Mutating a minibinder against a DeoR-type helix-turn-helix protein

The target is an HTH deoR-type domain-containing protein from an Acidobacteriota bacterium, and the sequence used here may be just one domain of it. The binder is a helical minibinder of 76 residues. All structures and binding effects are computational estimates that have not been tested by experiment.

Target sequence: MNSTEMMRREILRLAGATARSAFINVRRISAFYNVPEKTVRSELTKLADENRIRLAGWDGRQVRPLAEWRNREEFVENSPEGFPVRVELVE

Starting binder: SVEEEIESILEQIVESDDPGENQRLTDRLQEIADEDPDMIPYIMKMSIKFFRKTDSDAAFDVLNKFGALEVLRERQ

A model of the two together, with the target as the first chain:
Amino acid sequence: MNSTEMMRREILRLAGATARSAFINVRRISAFYNVPEKTVRSELTKLADENRIRLAGWDGRQVRPLAEWRNREEFVENSPEGFPVRVELVE
Amino acid sequence: SVEEEIESILEQIVESDDPGENQRLTDRLQEIADEDPDMIPYIMKMSIKFFRKTDSDAAFDVLNKFGALEVLRERQ
Repeated sequence: MNSTEMMRREILRLAGATARSAFINVRRISAFYNVPEKTVRSELTKLADENRIRLAGWDGRQVRPLAEWRNREEFVENSPEGFPVRVELVE
Repeated sequence: SVEEEIESILEQIVESDDPGENQRLTDRLQEIADEDPDMIPYIMKMSIKFFRKTDSDAAFDVLNKFGALEVLRERQ
């Protein structure tokens, strides 16, 4: 099992443990699995595309669902380092 | 102001190594939220601000505590 797969499982476990919704410490996940924060965010968007999670990010003012961001590239590439991401489990 | 109190509390939380003090400070944030739930988003905003500045696990824990309360408000 590669580190990306382990990372995805851990994120889903964390959200499940916190009433199916949790802010994910992207910086800590990135450090623990030795991947860029962009990679963590990209993997989260893949889970959202698979309809396994609902995803929201902090835009500097409020938590906004991924669909309300200008585009996926802004969320993945341009989110400032250290911004947490809210992950809500879909069933 | 309440906003200044929230900021001061979070500043102390990120600077403190004392879990008992951090629990007291977090309890004060809860009292503020109980009296005015509209302050919950502000508590979250400041938790993120201090987390980004300091990488504090304590600030992140505050974010998750009050994030859970905000989810309940959103579902009403």

The site on the target includes Phe23, Trp58 and Arg86 on strands, Asn25, Phe83 and Pro84 in loops, and Arg27 and Arg28 on a helix. The binder faces it with helices 3 and 4 and the loop between them. Each step mutates the current lead, initially the starting binder, and is compared with it.

The first step, Asp57Asn + Arg75Glu, gives much lower predicted affinity. In the current lead, both helix 4 residues form salt bridges, Asp57 with the target's Arg28 and Arg75 with its Glu88. The variant has no reliable pose. Neutralizing one charge and reversing the other could undo both pairings, though their costs cannot be separated.

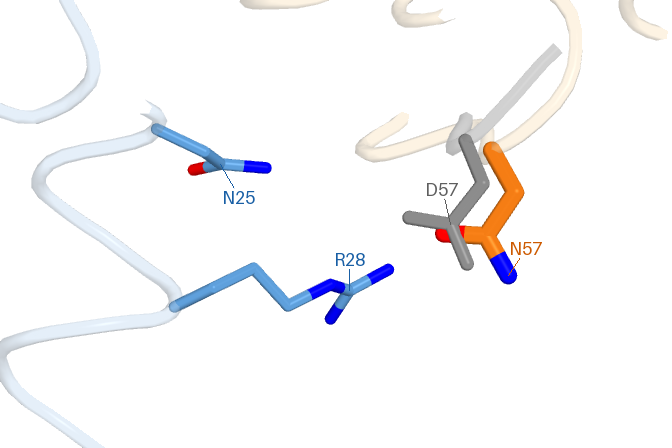
Asp57Asn is overlaid on the earlier pose near target Asn25 and Arg28, with the old side chain gray, the new one orange and target residues blue. Here and below, any dashes link polar atoms that lie close in one sampled model; the text goes by what most predictions agree on, which may be fewer bonds.

With Arg52Leu + Leu63Met + Asn64Met + Gly67Tyr, predicted affinity is far lower. Before the change, binder Arg52 rests on target Phe83, Leu63 lies against Phe23 and Pro84, Asn64 hydrogen bonds to the Phe23 backbone, and Gly67 only grazes Phe23. The model cannot place the variant with confidence. Methionine cannot reproduce asparagine's bond and tyrosine adds considerable bulk, but any of the four could be responsible.

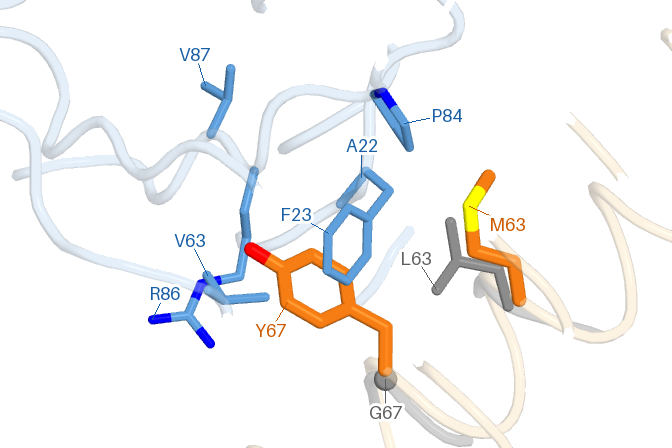
Gly67Tyr and Leu63Met are superimposed on the earlier pose beside target Phe23, Pro84 and Arg86.

Predicted affinity is lower for Ser8Glu + Met44Glu. Binder Ser8, on helix 1, has no lasting target contact, whereas Met44, on helix 3, packs against target Phe23. The variant's pose is uncertain. A carboxylate facing an aromatic ring seems the likelier problem, although it is not tested alone.

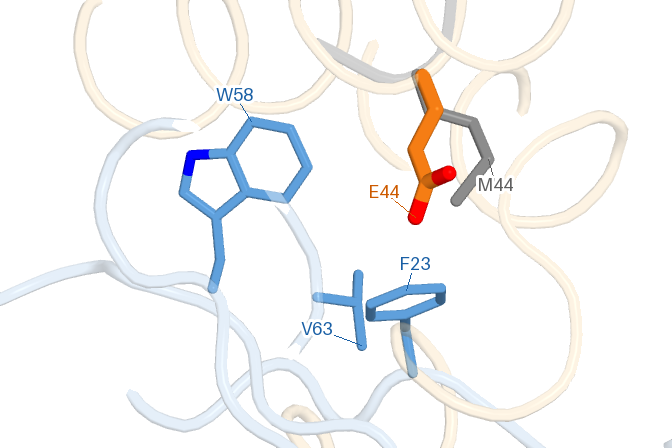
Met44Glu is laid onto the earlier pose near target Phe23, Trp58 and Val63.

Ile48Arg leaves predicted affinity much lower. The helix 3 isoleucine nestles among the target's Trp58, Phe83 and Pro84, and with arginine no dependable pose emerges. This nonpolar cluster probably cannot accommodate a long, charged side chain, which is costly to strip of water.

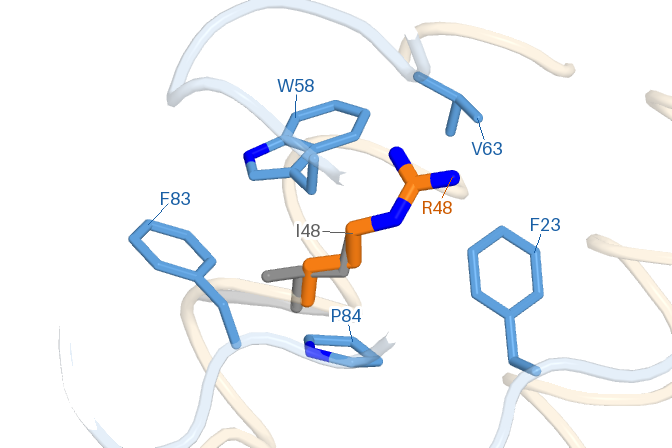
Ile48Arg is shown on the earlier pose among target Trp58, Phe83 and Pro84.

For Asn64Leu, predicted affinity is also far lower. The asparagine both touches target Phe23 and hydrogen bonds to its backbone, while the leucine variant cannot be placed reliably. Leucine is similar in size but has no polar group, which suggests that the bond matters.

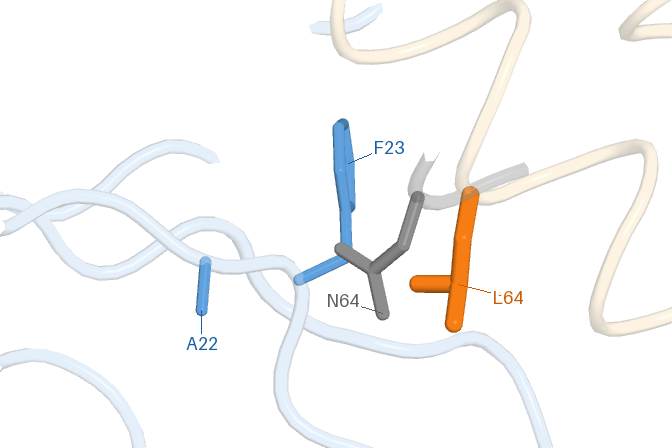
Asn64Leu is shown beside target Ala22 and Phe23.

Lys49Leu + Arg52Val + Asp57Tyr + Glu74Trp makes predicted affinity much higher, and the variant becomes the current lead. On helix 3, Lys49 has no steady contact, but Leu49 reaches the target's Trp58 and Phe83. Val52 keeps the Phe83 contact and adds a hydrogen bond from its own backbone to target Arg27. On helix 4, Tyr57 trades the salt bridge with target Arg28 for a hydrogen bond and packing. Trp74 makes no persistent contact, and binder Glu70 takes over the salt bridge to target Arg86 from Glu74. Better nonpolar coverage of the aromatic patch is a plausible explanation, but the gain belongs to the group.

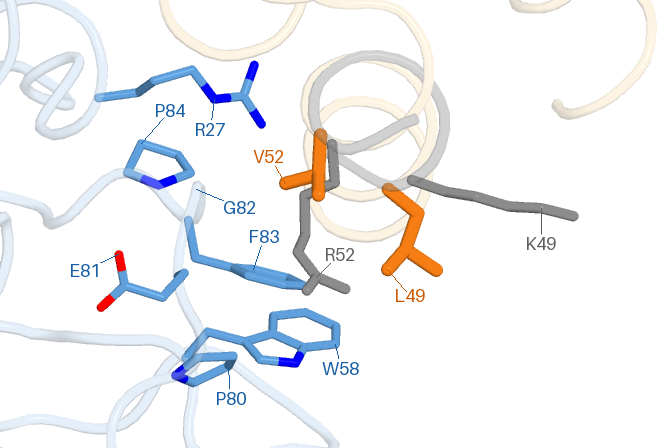
Arg52Val and Lys49Leu are shown with target Arg27, Trp58, Phe83 and Pro84.

Predicted affinity is much lower after Phe51Tyr + Val52Trp. In the current lead, Phe51 on helix 3 lies against target Asn25 and Pro84, next to Val52 and its contacts with Arg27 and Phe83. The variant yields no trustworthy pose. Both side chains grow, so crowding against the target's loops may be the cause.

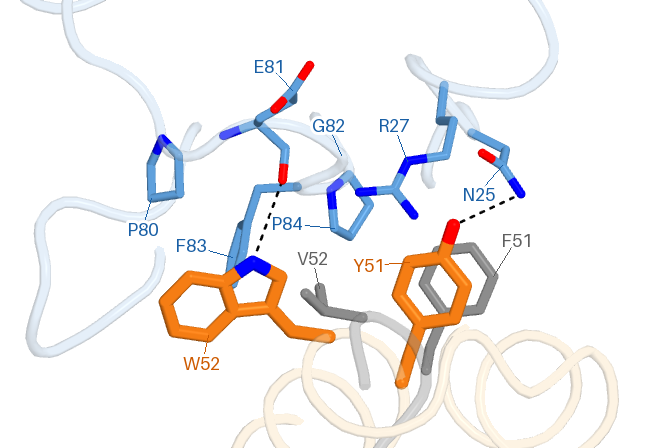
Val52Trp and Phe51Tyr are shown near target Asn25, Arg27, Phe83 and Pro84.

Tyr57Asp + Leu69Gln has higher predicted affinity and is carried forward as the current lead. Binder Asp57 restores the salt bridge with target Arg28 in place of tyrosine's hydrogen bond and packing. Position 69, on helix 4, has no regular target contact as either residue. The charge pair is the more direct explanation, and it suggests that Tyr57 is not the source of the earlier gain, but a contribution from Gln69 remains possible.

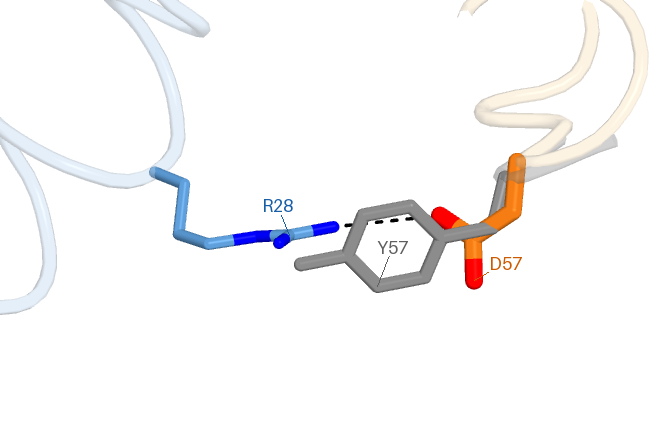
Tyr57Asp is shown next to target Arg28.

Under Met39Leu + Leu49Lys + Val52Arg + Trp74Gln, predicted affinity is far lower. Binder position 39, on helix 3, stays out of contact. Lys49 gives up leucine's packing on target Phe83, and Arg52 still touches that ring but loses the backbone bond to Arg27. Gln74 drops the contacts that Trp74 makes with target Ala56 and Pro65 in the current lead. Positions 49 and 52 are back to their starting residues, so the result fits a preference for nonpolar side chains there without isolating it.

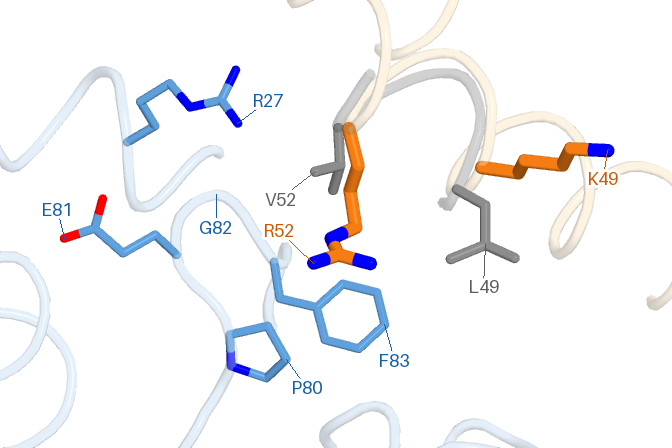
Val52Arg and Leu49Lys are shown near target Arg27 and Phe83.

Asn64Leu, now made on the current lead, gives lower predicted affinity. This time a pose is available: leucine still packs against target Phe23, but the hydrogen bond to its backbone is gone. The same single mutation is unfavorable in two backgrounds, implying that packing does not replace this polar contact.

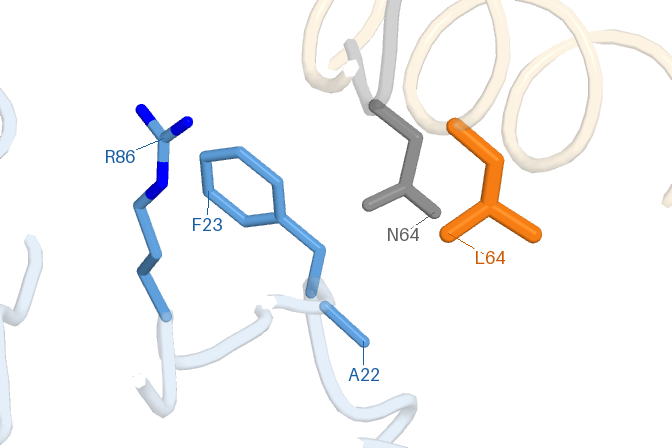
Asn64Leu is shown with target Ala22, Phe23 and Arg86.

Met44Trp + Arg75Ala results in much lower predicted affinity. Trp44 touches target Phe23 and Val63 just as methionine does, but binder Ile48 loses its contact with Pro84, perhaps because the larger ring shifts helix 3. Ala75 loses the salt bridge to target Glu88, while also removing a positive charge close to target Arg54. Either mutation could account for the drop.

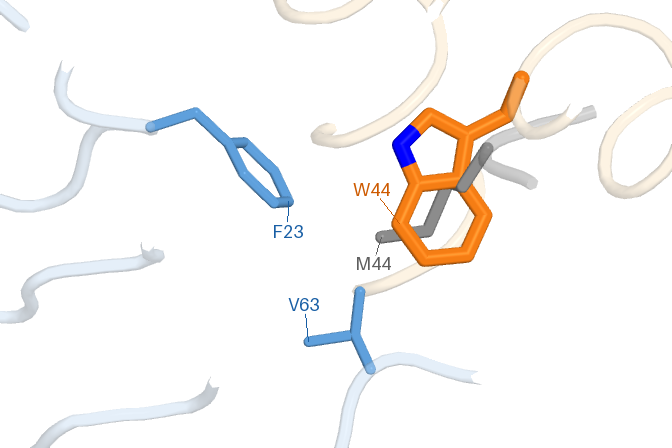
Met44Trp is shown against target Phe23 and Val63.

Predicted affinity is higher with Gly67Glu, which joins the current lead. Where glycine on helix 4 only brushes target Phe23 and Arg86, glutamate packs against both and hydrogen bonds to Ser21. Elsewhere, binder Ile48 gains contact with Phe23 and Val71 with Ala19. The flexible side chain appears to fill unused space while offering its polar tip to the serine, and glutamate also generally favors a helix more than glycine does.

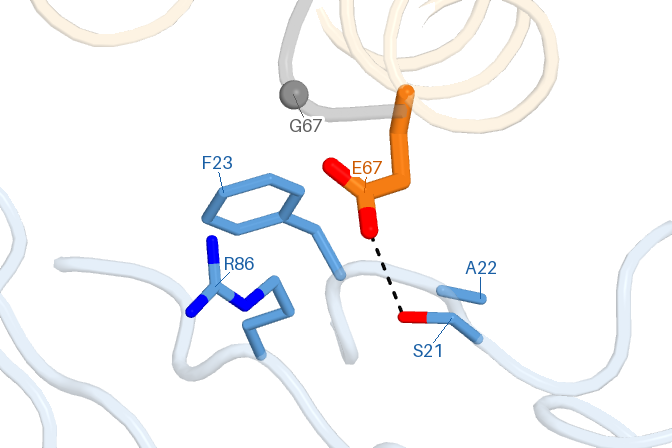
Gly67Glu is shown among target Ser21, Ala22, Phe23 and Arg86.

After Val52Asp, predicted affinity is far lower. Aspartate remains against target Phe83, but the backbone hydrogen bond to Arg27 disappears. Although an acid might seem attractive near an arginine, no salt bridge forms. Holding a charge against the aromatic ring is probably costly.

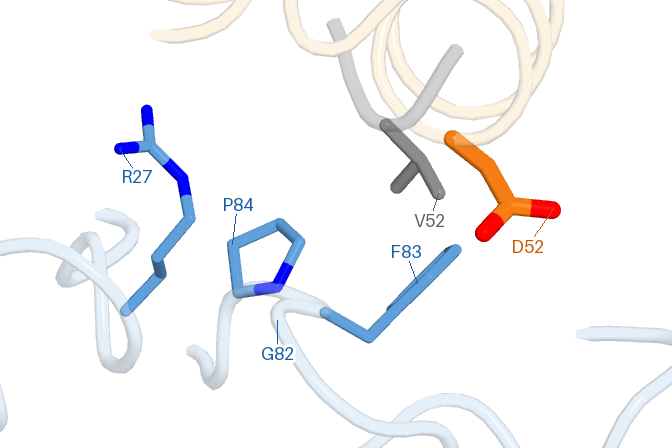
Val52Asp is shown near target Arg27, Phe83 and Pro84.

Leu49Ile + Leu63Ile leaves predicted affinity about the same, and the current lead stays. Ile49 keeps target Trp58 but lets go of Phe83, Ile63 still touches Phe23, and binder Phe60 loses Pro84. The lost contacts have no evident cost, which suggests some tolerance for shape as long as these positions remain nonpolar.

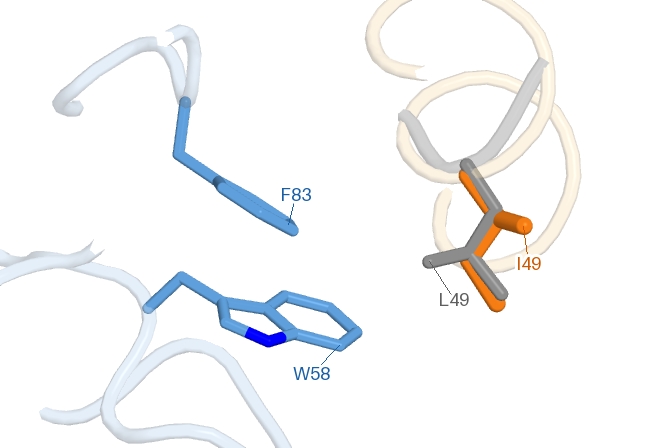
Leu49Ile is shown with target Trp58 and Phe83.

With Val52Ile, predicted affinity is essentially unchanged, and valine is retained. Isoleucine loses the backbone bond to target Arg27 but extends its packing from Phe83 to Trp58 and Pro84. Meanwhile, binder Ile48 and Leu49 lose Phe83, and Phe51 loses Pro84, so the packing seems mainly redistributed. Since isoleucine and aspartate both lack the Arg27 bond, aspartate's poor showing more likely reflects its charge.

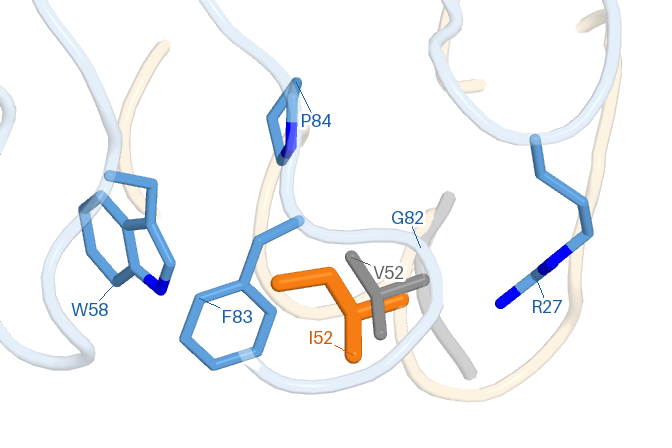
Val52Ile is shown among target Arg27, Trp58, Phe83 and Pro84.

Lys45Leu + Leu49Met + Phe51Arg + Leu63Ala brings much lower predicted affinity. In the current lead, Lys45 on helix 3 touches target Trp58, Leu49 covers Trp58 and Phe83, Phe51 meets Asn25 and Pro84, and Leu63 rests on Phe23. The variant's placement is unresolved. Putting a positive charge near the target's arginines and shortening Leu63 are both plausible liabilities, but neither is isolated.

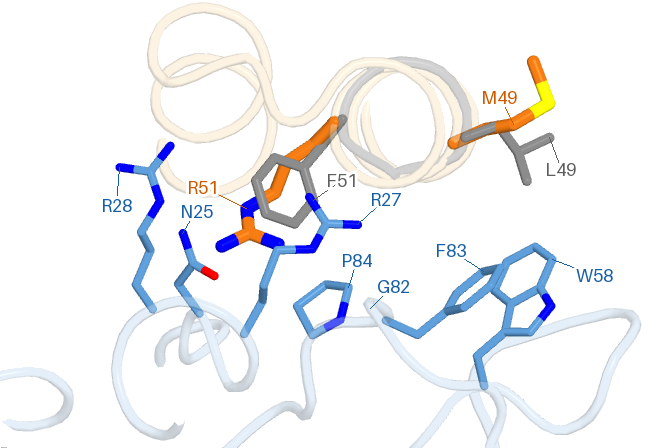
Phe51Arg and Leu49Met are overlaid on the earlier pose near target Asn25, Arg27, Trp58, Phe83 and Pro84.

The best design overall carries Lys49Leu + Arg52Val + Gly67Glu + Leu69Gln + Glu74Trp, with position 57 back to its original aspartate. Its predicted affinity is much higher than the starting binder's, and its interface is modeled with confidence.

Final binder: SVEEEIESILEQIVESDDPGENQRLTDRLQEIADEDPDMIPYIMKMSILFFVKTDSDAAFDVLNKFEAQEVLRWRQ

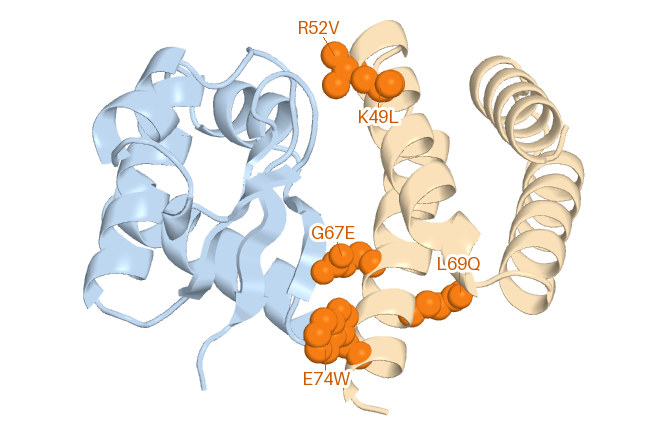
The final complex is shown with the target pale blue, the binder pale orange and the side chains that differ from the start as orange spheres.

Against this target, the predictions favor nonpolar coverage of Phe23, Trp58, Phe83 and Pro84. Binder Met44, Ile48, Leu49, Phe51, Val52, Phe60 and Leu63 supply it, with Lys45 also lying on Trp58. Medium-sized aliphatic side chains suit positions 48, 49, 52 and 63, and isoleucine is tolerated at the last three. Around this core, the predictions favor matched polar groups on the binder: Asn64 for the Phe23 backbone, Glu67 for Ser21, and Asp55 and Asp57 for Arg27 and Arg28, though Asp55 is never varied.

The clearest changes to avoid are arginine at binder position 48, aspartate at 52 and leucine at 64. On weaker evidence from combined mutations, the predictions also disfavor a charge at 44 or 51, tryptophan at 44 or 52, and the loss of Arg75.